The starting design was a helical minibinder of 84 residues, set against cystatin-B from the ocean sunfish, Mola mola.

Target sequence: MLCGGTSAFAEADEKIQKCDHVRAEAEEKAGKKFPEYTAKTYKKQIVAGKNYFIQVHVGGDEYVHLSVFEKLPCNGGEIKLTNIQVSKTQHEPIEYF

Starting binder sequence: SMLMRAFNLGIRMLDILYNMAKELKKRPELGFSEKDLDAFIENFPEAKEIAEAAKTEQERRQTVKNMTSLITAFIEWVIKRLNQ

Structure prediction before any mutation:
Amino acid sequence: MLCGGTSAFAEADEKIQKCDHVRAEAEEKAGKKFPEYTAKTYKKQIVAGKNYFIQVHVGGDEYVHLSVFEKLPCNGGEIKLTNIQVSKTQHEPIEYF
Amino acid sequence: SMLMRAFNLGIRMLDILYNMAKELKKRPELGFSEKDLDAFIENFPEAKEIAEAAKTEQERRQTVKNMTSLITAFIEWVIKRLNQ
């Protein structure tokens, strides 16, 4: 069975969707509005749901790292920002946290 | 080792539960939500792929915890439906 390139695009869309969903929470936890907000890279874990760890460009040389949890649909499907690391640079790779 | 036995068991359980979820999807009269089944059918192979990429003992320990969480969620979900 062939699996086309749409899987790769779906993964890119995943980080954008999850990242955008938690923007307000991220700004609240960072204590400021972000002049830019663009997901760059991410890592994923499968648990009872999905943990996403996303590198986001937020303006100039500043990046933030987000930890986002998505519940399984059977548990309500809620998507929640669980943690944020501020004042990152582009050269700090996304890691699990 | 105990860790490697738990790790290998977890991977086998993911395969077993994946097949069970697919069989349940073939039997809609059993009343399992198709949306929920689709989520499990997606997550089981993803979890297996991530687990098979684990290299260090620390990564494998975390992977066992992660697989256990997903496995437990599926089993509890099935039991809940059967008790309705």
């Amino acid at each position: 069975m062939l699996c086309g390139g749409t899987s790769a695009f779906a993964e890119a869309d995943e980080k954008i969707q999850k990242c955008d969903h938690v923007r307000a929470e991220a700004e609240e936890k960072a204590g400021k509005k972000f002049p830019e907000y663009t997901a760059k890279t991410y890592k994923k874990q499968i648990v009872a749901g999905k943990n996403y760890f996303i590198q986001v460009h937020v303006g100039g040389d500043e990046y933030v790292h987000l930890s986002v949890f998505e519940k399984l649909p059977c548990n309500g499907g809620e998507i929640k920002l669980t943690n944020i690391q501020v004042s990152k640079t582009q050269h700090e790779p996304i890691e699990y946290f | 080792s105990m860790l490697m036995r738990a790790f290998n068991l977890g991977i086998r359980m993911l395969d077993i539960l994946y097949n069970m979820a697919k069989e349940l999807k073939k039997r809609p009269e059993l009343g399992f939500s198709e949306k929920d089944l689709d989520a499990f059918i997606e997550n089981f192979p993803e979890a297996k792929e991530i687990a098979e990429a684990a290299k260090t003992e620390q990564e494998r320990r975390q992977t066992v915890k992660n697989m256990t969480s997903l496995i437990t969620a599926f089993i509890e979900w099935v039991i809940k439906r059967l008790n309705q």

The binder met the target through its second and third helices. On helix 2, K35, D36, A39 and F40 gathered around the target loop of L72, P73 and C74. Further along, N43, E46 and A47 lay against the target's strand residue I46, while E42 and E46 reached its lysines. Helix 3 covered the target's V47 and A48 with N66, S69 and L70, and touched its C74 with W77.

Binding was never measured; all structures and outcomes here came from prediction. Each mutant was built on, and compared with, the best design up to that point, called the template.

In this binder, E46Y was predicted to reduce binding sharply. The glutamate on helix 2 had formed salt bridges with the target's K44 and K50 while resting against its I46. The mutant could not be placed reliably, so its contacts were unknown, but a bulky, uncharged ring was probably a poor substitute for a carboxylate between lysines.

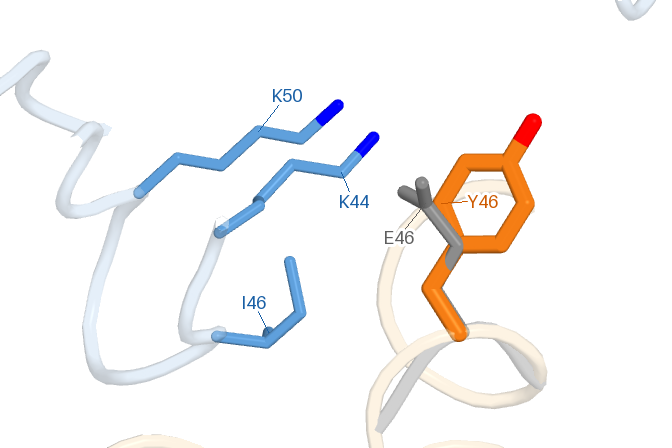
E46Y overlaid on the template's pose near target K44, I46 and K50, with the old side chain gray, the new one orange and target residues blue. Dashes in these pictures mark polar contacts in a single prediction; only those that persist from model to model count as bonds in the text.

The modelled interface after A47Y was plausibly much less stable. The binder's alanine had sat directly against the target's I46, and with tyrosine there no trustworthy arrangement emerged. Where a methyl group already reaches the partner, a ring may simply have no room.

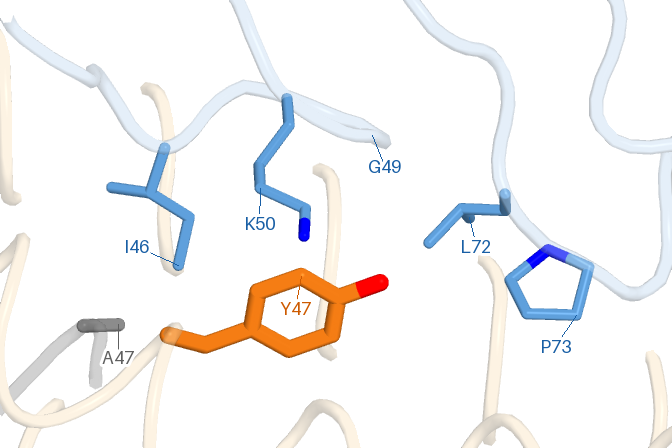
A47Y beside target I46, G49, K50, L72 and P73.

The N66T mutant, modelled with the target, was seemingly a weaker binder. Asparagine on helix 3 had leaned on the target's V47; threonine kept that contact and also reached Q45. The contacts therefore did not explain the loss, although a side chain branched at the beta carbon often suits a helix poorly.

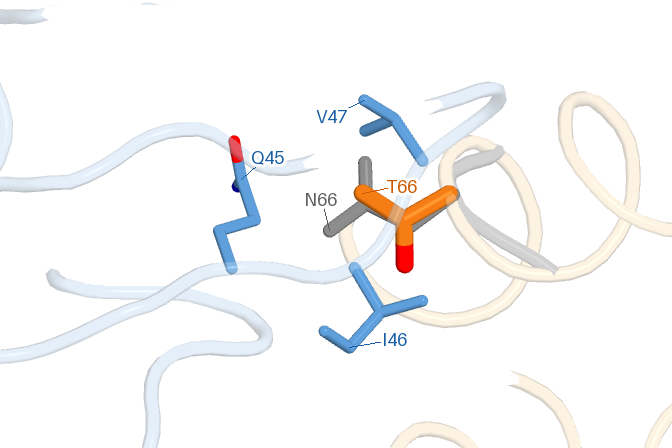
N66T near target Q45, I46 and V47, with the old binder laid onto the new pose.

Together, F40W+A47W+L70V+W77M were predicted to weaken binding greatly. In the template, F40 had touched the target's L72 and C74, A47 its I46, L70 its V47 and W77 its C74. No dependable complex was obtained, and no edit could be singled out, though a large ring at binder position 47 had already been damaging alone.

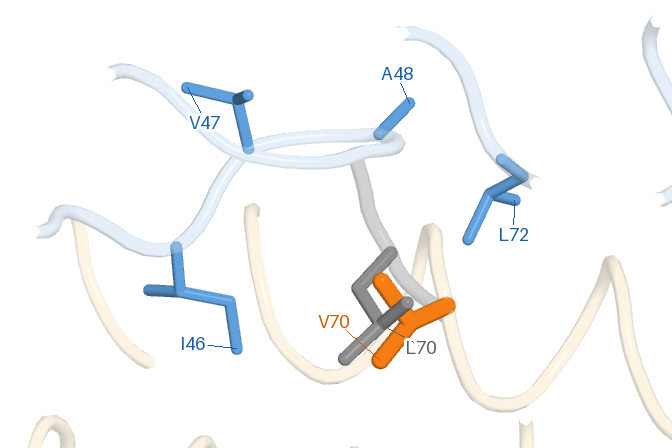
L70V among target I46, V47, A48 and L72.

The computed interface after K48R was plausibly more stable, and this mutant became the template. Neither lysine nor arginine at this helix 2 position made lasting contact with the target. The charge was unchanged, and any benefit was presumably indirect, perhaps through the binder's own fold.

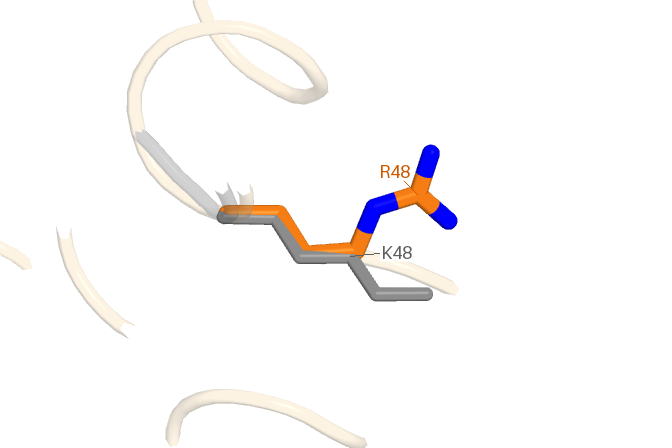
K48R with the old binder laid onto the new pose and no target residue near enough to draw.

The N43D+W77Y mutant was seemingly a stronger binder in the model, and both edits were carried forward. On helix 2, D43 still lay against the target's I46 and added a salt bridge to its K50, which in turn lost its pairing with the binder's E42 and E46. On helix 3, Y77 touched the target's C74 as tryptophan had. A better placed partner for the lysine could explain the gain, but the two edits were not separated.

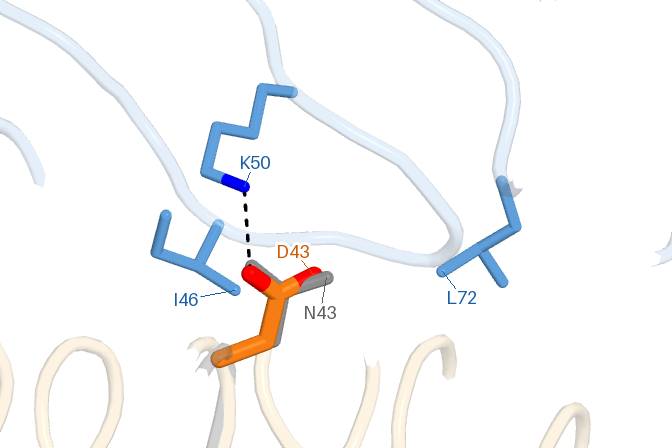
N43D beside target I46, K50 and L72.

In the new template, D36L+F40M+Q62N+S69W were predicted to reduce binding. The binder's D36 and S69 had hydrogen-bonded to the target backbone at C74 and A48, respectively; leucine and tryptophan kept contact but lost those bonds. M40 only grazed the target's L72, where phenylalanine had covered L72 and C74, and N62 merely brushed the target's N-terminal segment, where glutamine had rested on G4. New contacts from the binder's I50 and N66 apparently did not compensate.

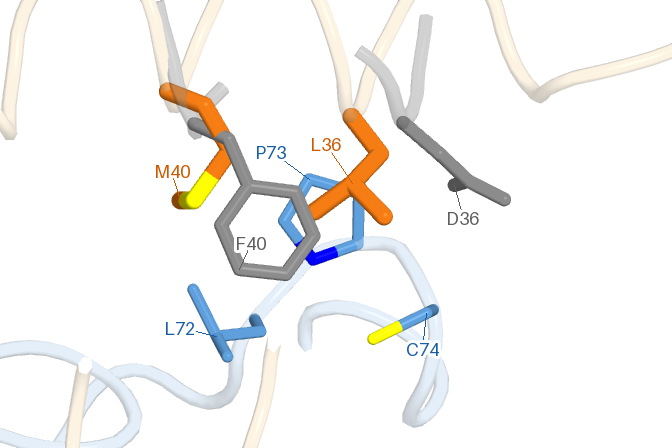
D36L and F40M against target L72, P73 and C74.

After F40M+E46D+Q62V+L70M, the predicted interface was plausibly far less stable. Methionine at binder position 40 again largely let go of the target loop, suggesting that the flat ring of phenylalanine fitted it better. The binder's E46 had by now been bridging the target's K15 and K44, and the shorter D46 kept only the K44 bridge. V62 stayed on the target's G4, and M70 reached its I46 as well as V47. The loss could not be assigned to one edit.

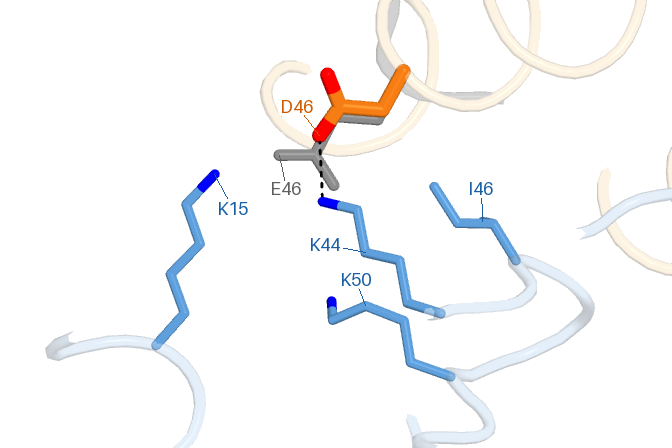
E46D among target K15, K44, I46 and K50.

The T72G mutant, modelled in the complex, seemed no different as a binder and was not kept. This helix 3 position had no persistent target contact with either residue. Glycine usually destabilizes a helix, but no such cost showed here.

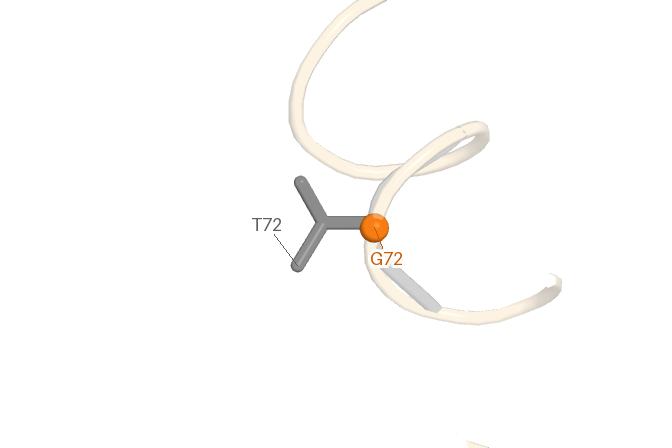
T72G, with no target residue close enough to be drawn.

Likewise, T63L was predicted to leave binding about the same, and the template stood. Threonine on helix 3 had only skimmed the target's G5, whereas leucine settled against it. Glycine exposes backbone that a nonpolar side chain can cover, but this contact alone brought no clear benefit.

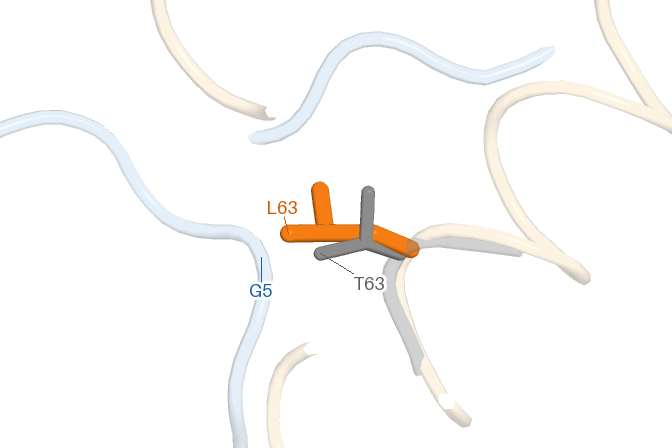
T63L next to target G5.

The interface computed for E46K+E59P+N66D+S69R was plausibly much less stable. The binder's K46 put a positive charge beside the target's K44, turning attraction into likely repulsion. On helix 3, R69 lost serine's hydrogen bond to the target's A48 backbone, and P59, a residue prone to distort helices, gave up a faint contact with the N-terminal segment. D66 stayed on the target's V47, but the binder's I50 came away from its G5, T6 and S7. Several faults probably added up.

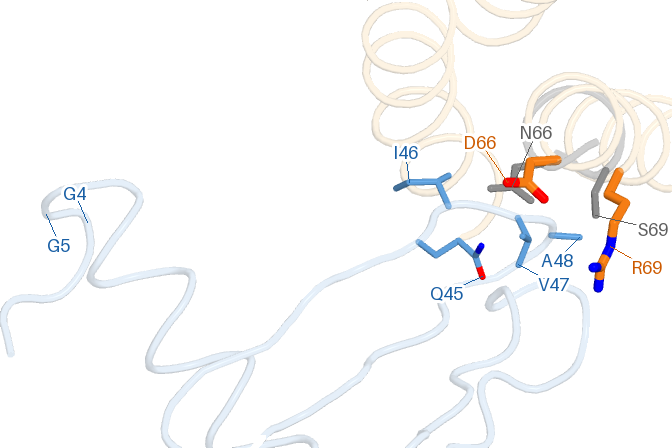
N66D and S69R near target G4, G5 and the Q45 to A48 stretch.

The D36A+E42L+L70A+A73R mutant was seemingly a far weaker binder, and the model could not settle on a position for it. The edits removed the side chain that hydrogen-bonded to the target's C74, an acid near its K15 and K50, and a leucine covering its V47. They also put a long arginine where the binder's A73 had met the target's A48. Lost contacts and crowding were both possible causes.

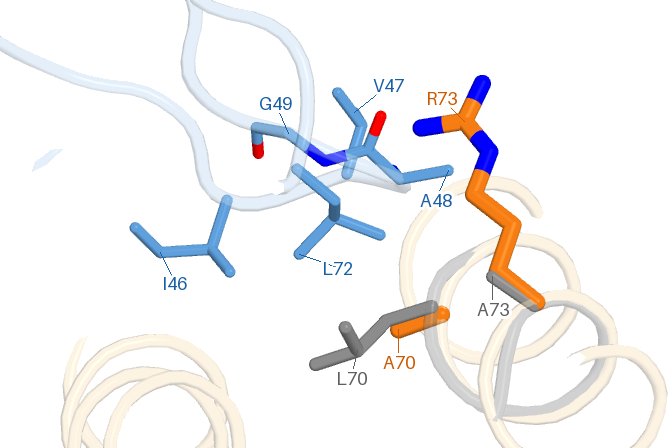
A73R and L70A overlaid on the template's pose near target I46 to G49 and L72.

In this binder, Q58A+N66A+A73E+Y77R were predicted to cut binding severely. The pose shifted: A66 touched the target's Q45 instead of V47, and A58 lost a slight contact with its L2. E73 remained on the target's A48, while R77 stayed on its C74 and hydrogen-bonded to N75. The binder's Q62 also found new partners, but its D36 lost the hydrogen bond to the target's C74 and its F40 slipped off that residue. The new contacts appeared to be a poor exchange.

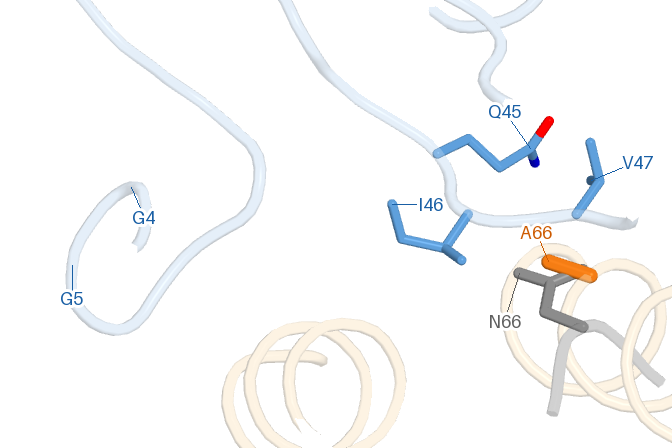
N66A near target G4, G5, Q45, I46 and V47.

The modelled interface after E46D alone was plausibly as stable as before, so the template was retained. Aspartate lost the bridge to the target's K15 but held its K44 and I46, while the binder's N66 gained contact with the target's Q45. The K15 bridge thus seemed dispensable, and E46D by itself could not account for the earlier loss in combination.

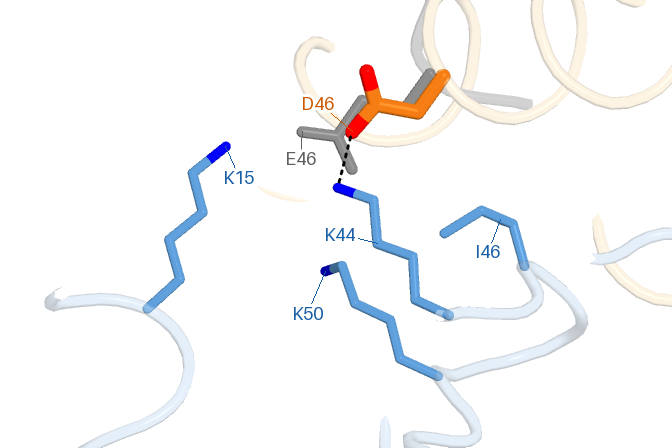
E46D on its own, with target K15, K44, I46 and K50.

Modelled with the target, the K35R+D36Q+E46H+Q58L mutant seemed a much weaker binder and had no credible docked position. In the template, K35 had lain on the target's P73, D36 had bonded to its C74 backbone, and Q58 had brushed its L2. Histidine, being mostly uncharged, would not replace the salt bridges of the binder's E46. This fitted a need for an acid there, although the other edits may have contributed.

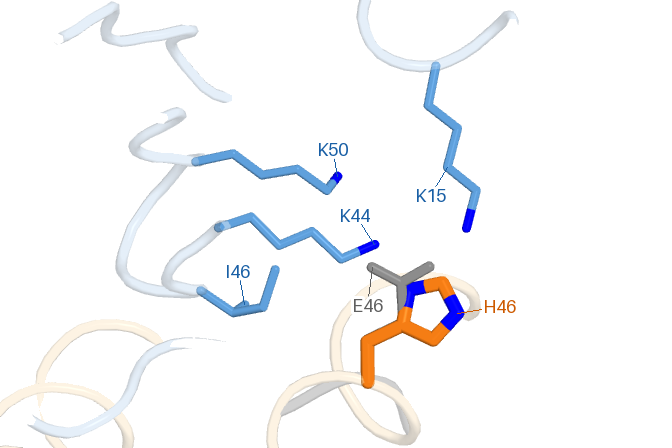
E46H overlaid on the template's pose near target K15, K44, I46 and K50.

The combination E46D+E52L+E57A+T63L was predicted to boost binding, and it became the template. The binder's D46 held the target's K44 and I46, and L63 covered its G5; L52 and A57, like the glutamates they replaced, made no sustained target contact. Elsewhere, the binder's N66 gained a hydrogen bond to the target's G4 backbone, Q58 settled on C3, and I50 moved from G5 to I46. Since E46D and T63L had each been neutral alone, the gain may have come from their pairing or indirectly from the other two edits.

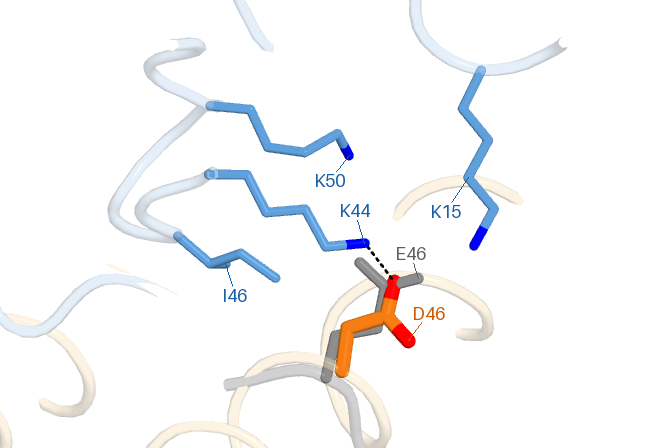
E46D in the combined mutant, with target K15, K44, I46 and K50.

After L63I+L70M, the computed interface was plausibly less stable. On helix 3, I63 still covered the target's G5, and M70 rested on its I46, where leucine had lightly touched I46, V47 and A48. The binder's I50 regained the target's G5, but Q58 lost its C3. A small change in how helix 3 sat may have been responsible, though the contacts gave no clear answer.

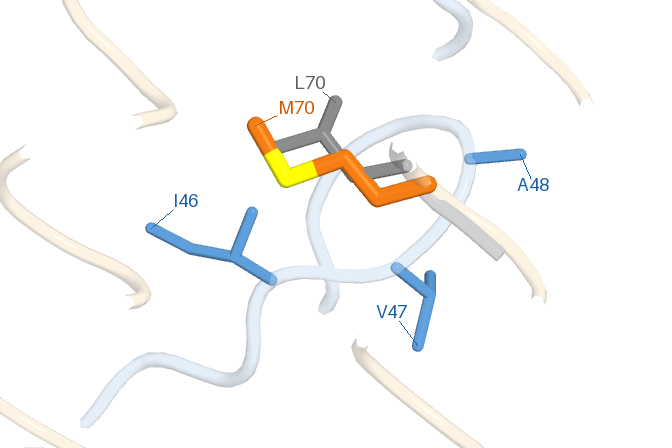
L70M beside target I46, V47 and A48.

The Y18Q+D43N+Q58K+T72S mutant was seemingly no different as a binder in the model and was not adopted. Binder positions 18 and 72 remained out of steady contact. N43 hydrogen-bonded to the target's K50, whose salt bridge passed to the binder's D46. K58 kept the target's C3 and bonded to its M1 backbone, while the binder's I50 left its I46. The target's K50 appeared able to accept either acidic partner.

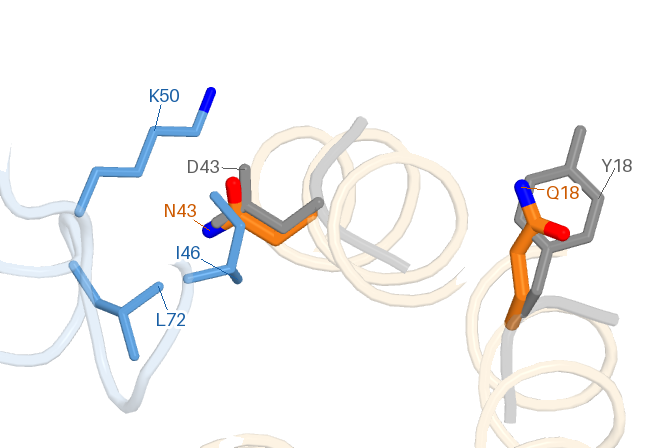
D43N and Y18Q, shown with target I46, K50 and L72.

The best design overall thus carried N43D+E46D+K48R+E52L+E57A+T63L+W77Y. It was predicted to bind far better than the starting design, with a confidently modelled interface.

Final binder sequence: SMLMRAFNLGIRMLDILYNMAKELKKRPELGFSEKDLDAFIEDFPDAREIALAAKTAQERRQLVKNMTSLITAFIEYVIKRLNQ

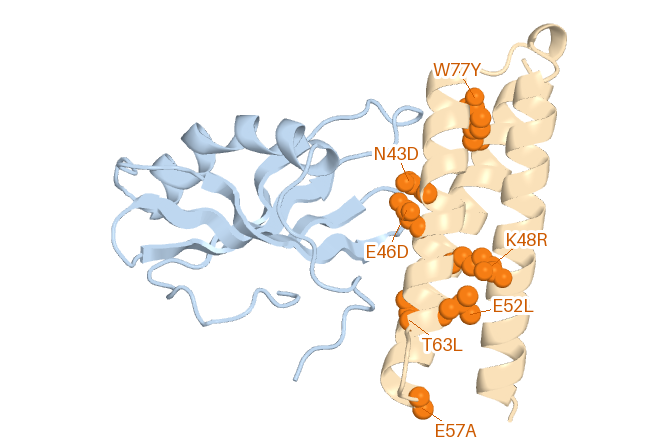
The final complex, with the target pale blue, the binder pale orange and side chains changed from the start as orange spheres.

Taken together, the predictions favored a binder that surrounded the target's I46, V47 and A48 closely and offered acids to the neighboring lysines. Binder position 46 suited aspartate or glutamate facing the target's K44. An aspartate at 43 served its K50, though asparagine was tolerated when D46 took over. Small alanines at binder positions 47 and 73 fitted against the target's I46 and A48, with I50 and L70 providing nonpolar bulk nearby.

At the target's L72 to C74 loop, the favored binders kept F40, an aromatic residue at 77, and D36 for its backbone hydrogen bond, flanked by K35 and A39. Along helix 3, the short polar S69 and N66 bonded to the target backbone at A48 and G4, while Q58, E59, Q62 and L63 lined its N-terminal segment. Many of these preferences rested on grouped edits. The predictions argued most directly against a large ring at binder position 47, tyrosine at 46 and threonine at 66. More tentatively, they disfavored any loss of the acid at 46, methionine at 40 or 70, and giving up backbone hydrogen bonds for bulk.